Fitting a minibinder to an archaeal transcriptional regulator

This site on an archaeal transcriptional regulator posed a problem of shape and polarity: covering a largely helical surface of methionines, leucines and aromatic rings while accommodating the serine, glutamate and lysine among them. The starting binder had 64 residues and three helices.

Target sequence: MDTKTITKPKLTMEAYMELSKKWAVFLLKDMFLGAKRFNDFLEVHPEISNRVLSDQLKGLEKYGYIKKIIVSTTPLKAEYELDELGLSLNKMLYEKAMWAIKHGLGSRNDNYFKGKDIEKAFGIKK

Starting binder: DLTDEQQQIALDAMVKYGGIGELEYFKNGFSPAFHKEMVEEMAAVYKANGFSDEFIEKFRKANQ

Each round mutated the baseline, the best binder so far. All structures and effects on binding were computational judgments from a model of the interface, not measurements.

Round 1 combined Leu2Tyr and Phe55His. Leu2 grazed the target's Lys10 and Leu11, while Phe55, in the third helix, lay against its Met13, Tyr16 and Met17. With both mutations included, the binder was predicted to fall far below the baseline. No reliable bound arrangement emerged. Polar histidine may have suited that greasy patch poorly, but either change could have been responsible.

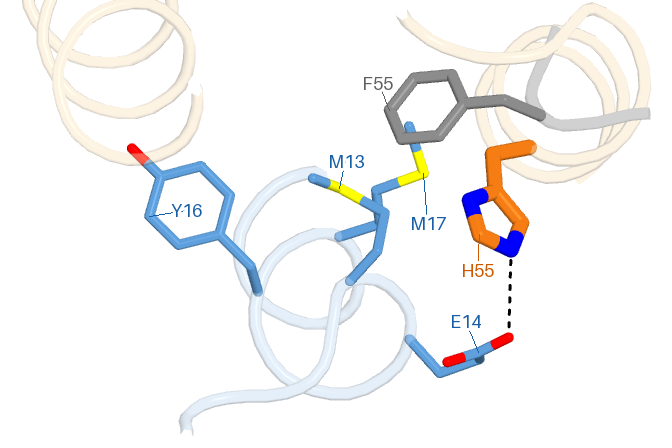
Phe55His beside target Met13, Glu14, Tyr16 and Met17, with the old side chain gray, the new one orange and target residues blue. In every panel, a dashed line is a polar contact in that particular model; the discussion ignores those that don't recur across predictions.

Round 2 tried Gly19Ala in the first helix, where glycine skimmed the target's Lys96 and Trp99. The computed verdict was severely detrimental. The binder could not be placed with confidence, suggesting that even a methyl group was too much here.

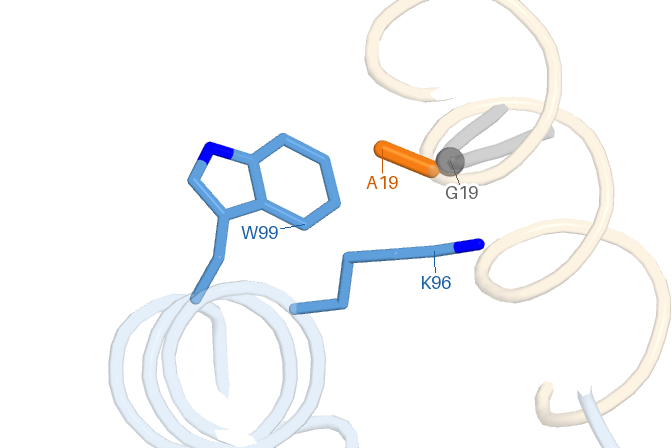
Gly19Ala near target Lys96 and Trp99.

Round 3 made Gln7Ala, shortening a first-helix residue that rested on target Leu11. Predicted affinity increased over the baseline, and the mutation was kept. Alanine still touched Leu11, while binder Asp1 gained a hydrogen bond to the target's Met13 backbone and binder Leu2 reached its Thr12. Removing a polar amide from beside a leucine may have let this end settle.

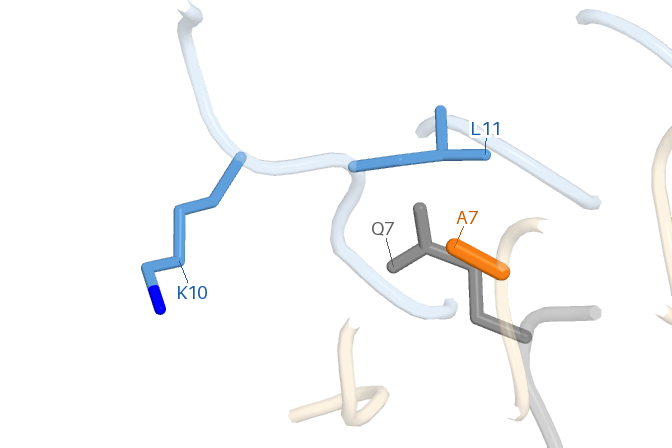
Gln7Ala near target Lys10 and Leu11.

Round 4 paired Ala7Trp with Asn63Gln. Ala7 touched target Leu11, and Asn63, in the third helix, hydrogen-bonded to target Ser20. With these included, the binder was expected to outbind the baseline, and both were carried forward. Tryptophan spread across the target's Leu11, Ala15 and Tyr16, and the longer glutamine bonded to both the side chain and backbone of Ser20. Binder Leu2 also formed a backbone hydrogen bond with target Leu11. Broader nonpolar coverage and better polar reach were both plausible, inseparable explanations.

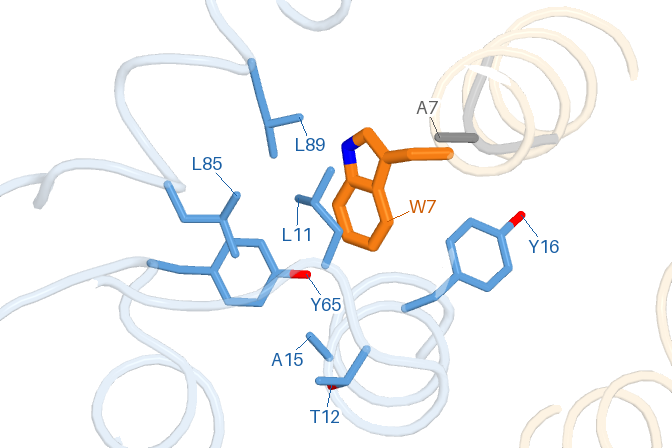
Ala7Trp among target residues including Leu11, Ala15 and Tyr16.

Round 5 introduced Val15Ile and Phe26Ile in the first helix, where the old residues met the target's Met92 and Leu105, respectively. The modelled verdict was detrimental, so the baseline stood. Both isoleucines kept those partners, and Ile15 also reached target Glu95. Extra hydrocarbon beside a carboxylate may have been unhelpful, though the contacts gave no clear cause.

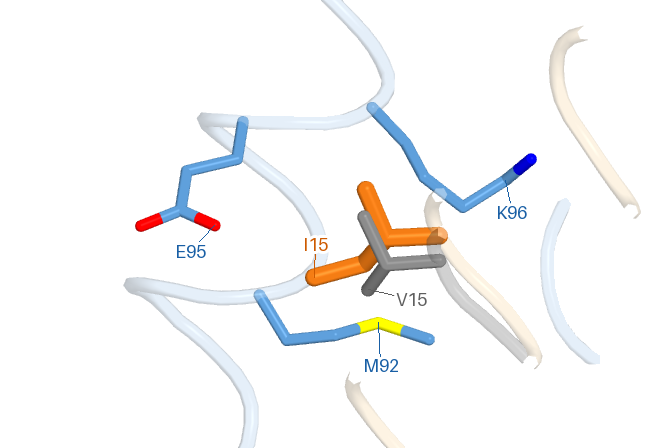
Val15Ile near target Met92, Glu95 and Lys96.

Round 6 tested Gly18Asp with Tyr46Phe. Gly18, in the first helix, lightly brushed target Lys96, and Tyr46, in the second, both stacked against and hydrogen-bonded to target Tyr16. Predicted affinity held near the baseline, and neither mutation was kept. Aspartate formed a salt bridge with Lys96, while phenylalanine retained the ring contact without the hydrogen bond. Gain and loss may have cancelled, or both may have mattered little.

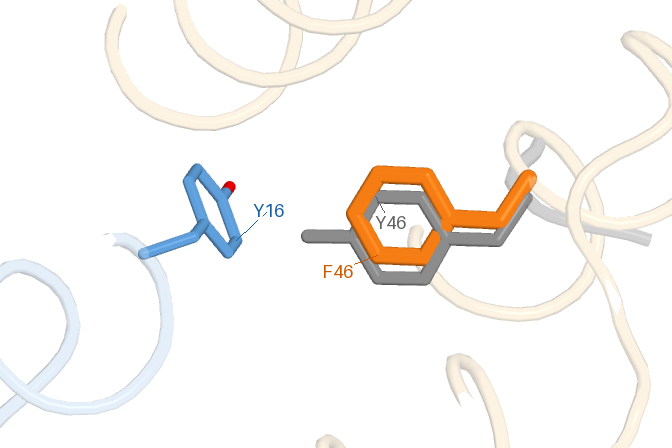
Tyr46Phe beside target Tyr16.

Round 7 made Asp1Pro at the binder's tip, which only just reached the target's Leu11 and Thr12. Carrying proline, the binder was predicted to underperform the baseline. The new residue made the same faint contacts, leaving the decline unexplained.

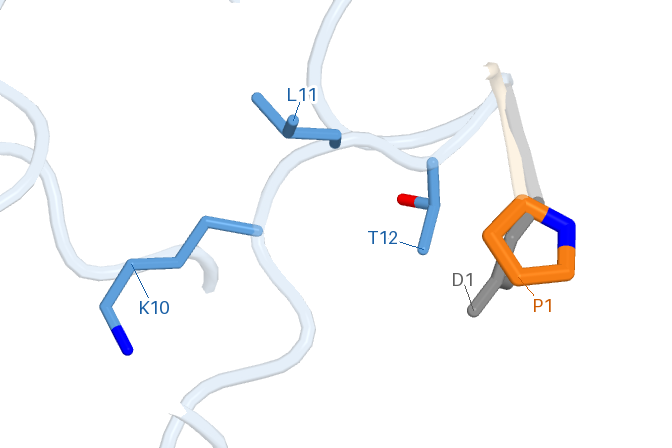
Asp1Pro near target Lys10, Leu11 and Thr12.

Round 8 joined Met14Phe to Gln63Leu. Met14, in the first helix, nestled among the target's Tyr16, Leu19, Ser20 and Met92, while Gln63 hydrogen-bonded to Ser20. The pair was computed to be strongly detrimental. The model found no convincing complex. A rigid ring might not fit where flexible methionine did, and leucine could not replace the amide's hydrogen bonds, so both were suspect.

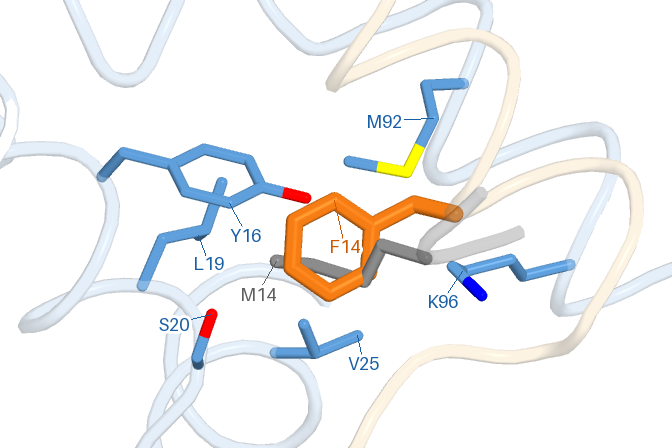
Met14Phe among target residues including Tyr16, Leu19, Ser20 and Met92.

Round 9 tested Phe55Tyr alone, adding a hydroxyl to the ring that covered the target's Met13, Tyr16 and Met17. Predicted affinity dropped steeply from the baseline. No dependable binding position remained. The patch seemed intolerant of added polarity or length, consistent with the histidine variant.

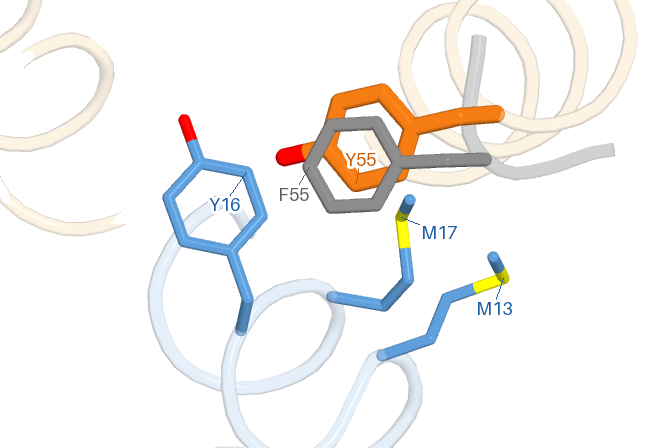
Phe55Tyr beside target Met13, Tyr16 and Met17.

Round 10 combined Trp7Phe and Ala62Tyr. Trp7 spanned the target's Leu11, Ala15 and Tyr16, and Ala62, in the third helix, touched its Met17. With both present, the binder was expected to trail the baseline badly. Phenylalanine reached only Leu11, while tyrosine met the target's Met17, Glu18 and Lys21, and binder Leu2 lost its backbone hydrogen bond. Reduced coverage at one position or added bulk at the other may have shifted the binder.

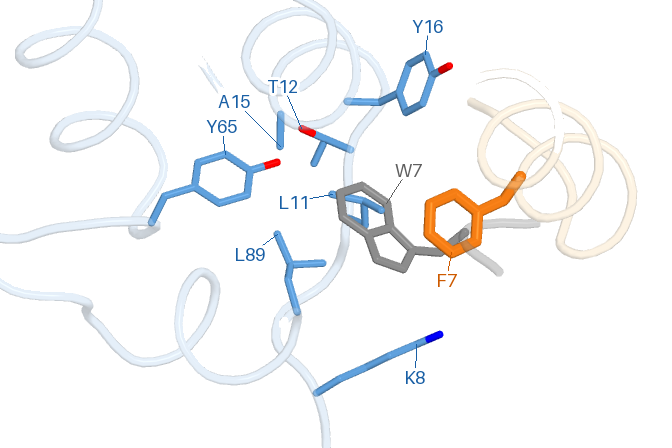
Trp7Phe among target residues including Leu11, Ala15 and Tyr16.

Round 11 brought together Ala10Pro and Phe55Trp. Ala10, in the first helix, touched target Tyr16 and hydrogen-bonded to it through the binder's backbone; Phe55 covered the target's Met13, Tyr16 and Met17. The predicted effect was heavily detrimental. The complex could not be modelled confidently. Proline lacks a backbone amide hydrogen and could have distorted the helix, while tryptophan could have crowded its patch.

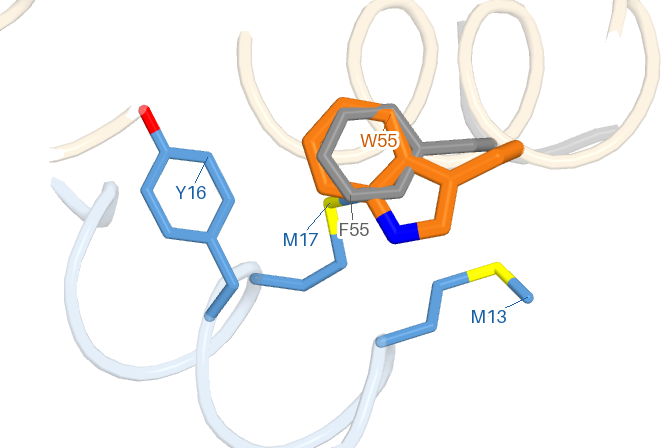
Phe55Trp, laid onto the earlier design's pose, beside target Met13, Tyr16 and Met17.

Round 12 paired Phe55Trp with Leu23Lys. Leu23, in the first helix, lay against the target's Trp99, His103 and Leu105, and Phe55 against its Met13, Tyr16 and Met17. Computed affinity fell far below the baseline. Tryptophan kept phenylalanine's partners, but neighbouring binder Glu54 lost target Met13, and lysine no longer reached His103. A charge on a largely nonpolar surface, an oversized ring, or both could have caused the fall.

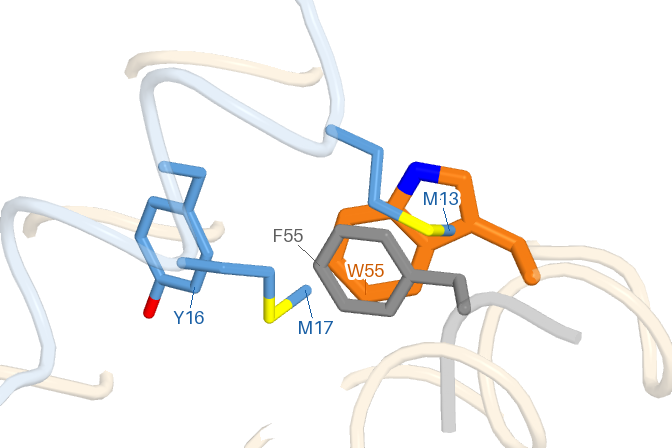
Phe55Trp beside target Met13, Tyr16 and Met17.

Round 13 made Phe59Met in the third helix, replacing a ring set against the target's Tyr16, Met17 and Ser20. With methionine there, the binder was predicted to underperform the baseline by a wide margin. Its placement became uncertain. Since both residues are hydrophobic, the ring's flat, rigid shape probably mattered.

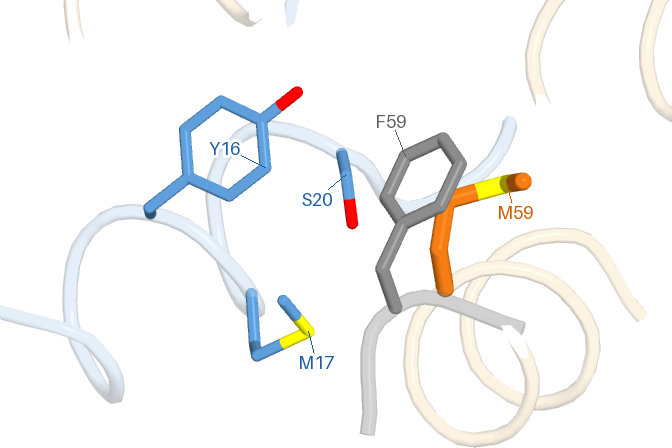
Phe59Met beside target Tyr16, Met17 and Ser20.

Round 14 tried Asp1Gln with Phe26Thr. Asp1 grazed the target's Leu11 and Thr12, and Phe26 touched its Leu105. The computed verdict was beneficial, and this variant became the baseline. Glutamine settled against Thr12, and threonine kept the Leu105 contact. Removing a negative charge near target Glu14 might have helped, but proline had also removed it and fared worse, so charge alone was insufficient. Neither mutation could be credited separately.

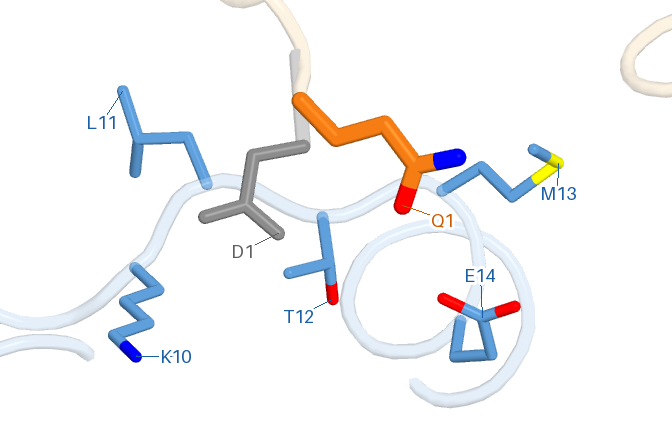
Asp1Gln near target residues including Leu11, Thr12 and Glu14.

Round 15 combined Gln1Met and Met14Trp. Gln1 rested on target Thr12, and Met14 sat among the target's Tyr16, Leu19, Ser20 and Met92. Predicted affinity decreased sharply relative to the baseline. No credible bound structure resulted. Together with the Met14Phe variant, this suggested a space unsuited to aromatic rings, although both tests included another mutation.

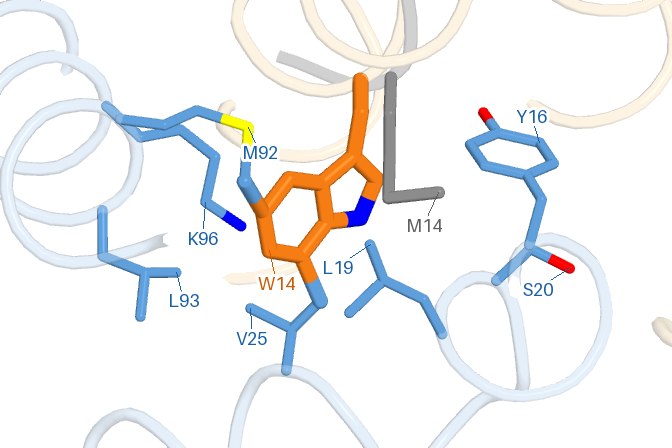
Met14Trp among target residues including Tyr16, Leu19, Ser20 and Met92.

Round 16 tested Leu11Pro with Tyr46Phe. The binder's Leu11, in the first helix, contacted the target's Leu89 and Met92, and Tyr46 hydrogen-bonded to its Tyr16. With these included, the binder was expected to bind far more weakly than the baseline. The model could not settle on a position for it. Because Tyr46Phe had been tolerated alongside Gly18Asp, a helix-disrupting proline was the likelier cause.

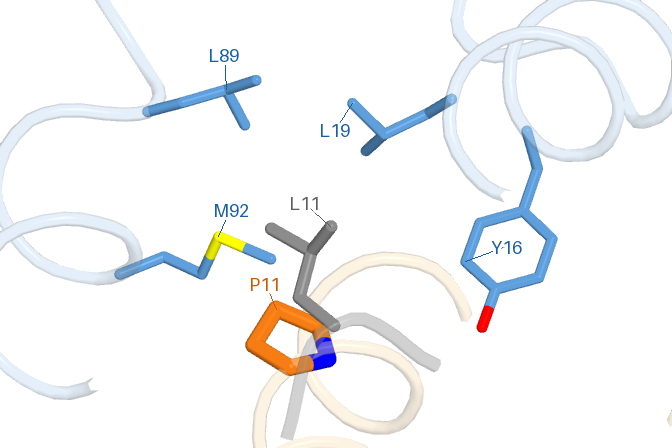
Leu11Pro, laid onto the earlier design's pose, near target Tyr16, Leu19, Leu89 and Met92.

The best design was the baseline from round 14, carrying Asp1Gln, Gln7Trp, Phe26Thr and Asn63Gln. It had a confidently modelled interface and was predicted to bind far better than the starting binder.

Final binder: QLTDEQWQIALDAMVKYGGIGELEYTKNGFSPAFHKEMVEEMAAVYKANGFSDEFIEKFRKAQQ

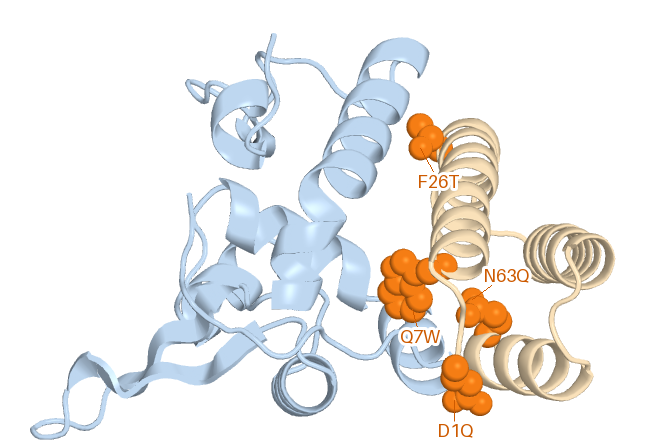
The whole final complex, with the target pale blue, the binder pale orange and side chains that differ from the start as orange spheres.

The predictions favored a close-fitting nonpolar surface around the target's Tyr16 and Met17. The clearest preferences, from single mutations, were phenylalanine at binder positions 55 and 59 and glycine at 19. Paired mutations more tentatively supported the binder's Trp7 over target Leu11, Ala15 and Tyr16, a flexible Met14 between target Tyr16 and Met92, and leucines at 11 and 23 facing target Leu89 and Leu105, respectively. Small residues at binder positions 10 and 62 and a ring at 46 completed the cover.

At the edges, the predictions favored neutral polar residues on the binder: Gln1 by target Thr12, Thr26 by target Leu105 and Gln63 bonding to target Ser20. Its Glu22 and Lys58 formed salt bridges with the target's Lys96 and Glu14, though neither was mutated. The models argued against prolines at the tip or within the first helix, aromatic rings at 14, a charge at 23, and polar or larger rings at 55.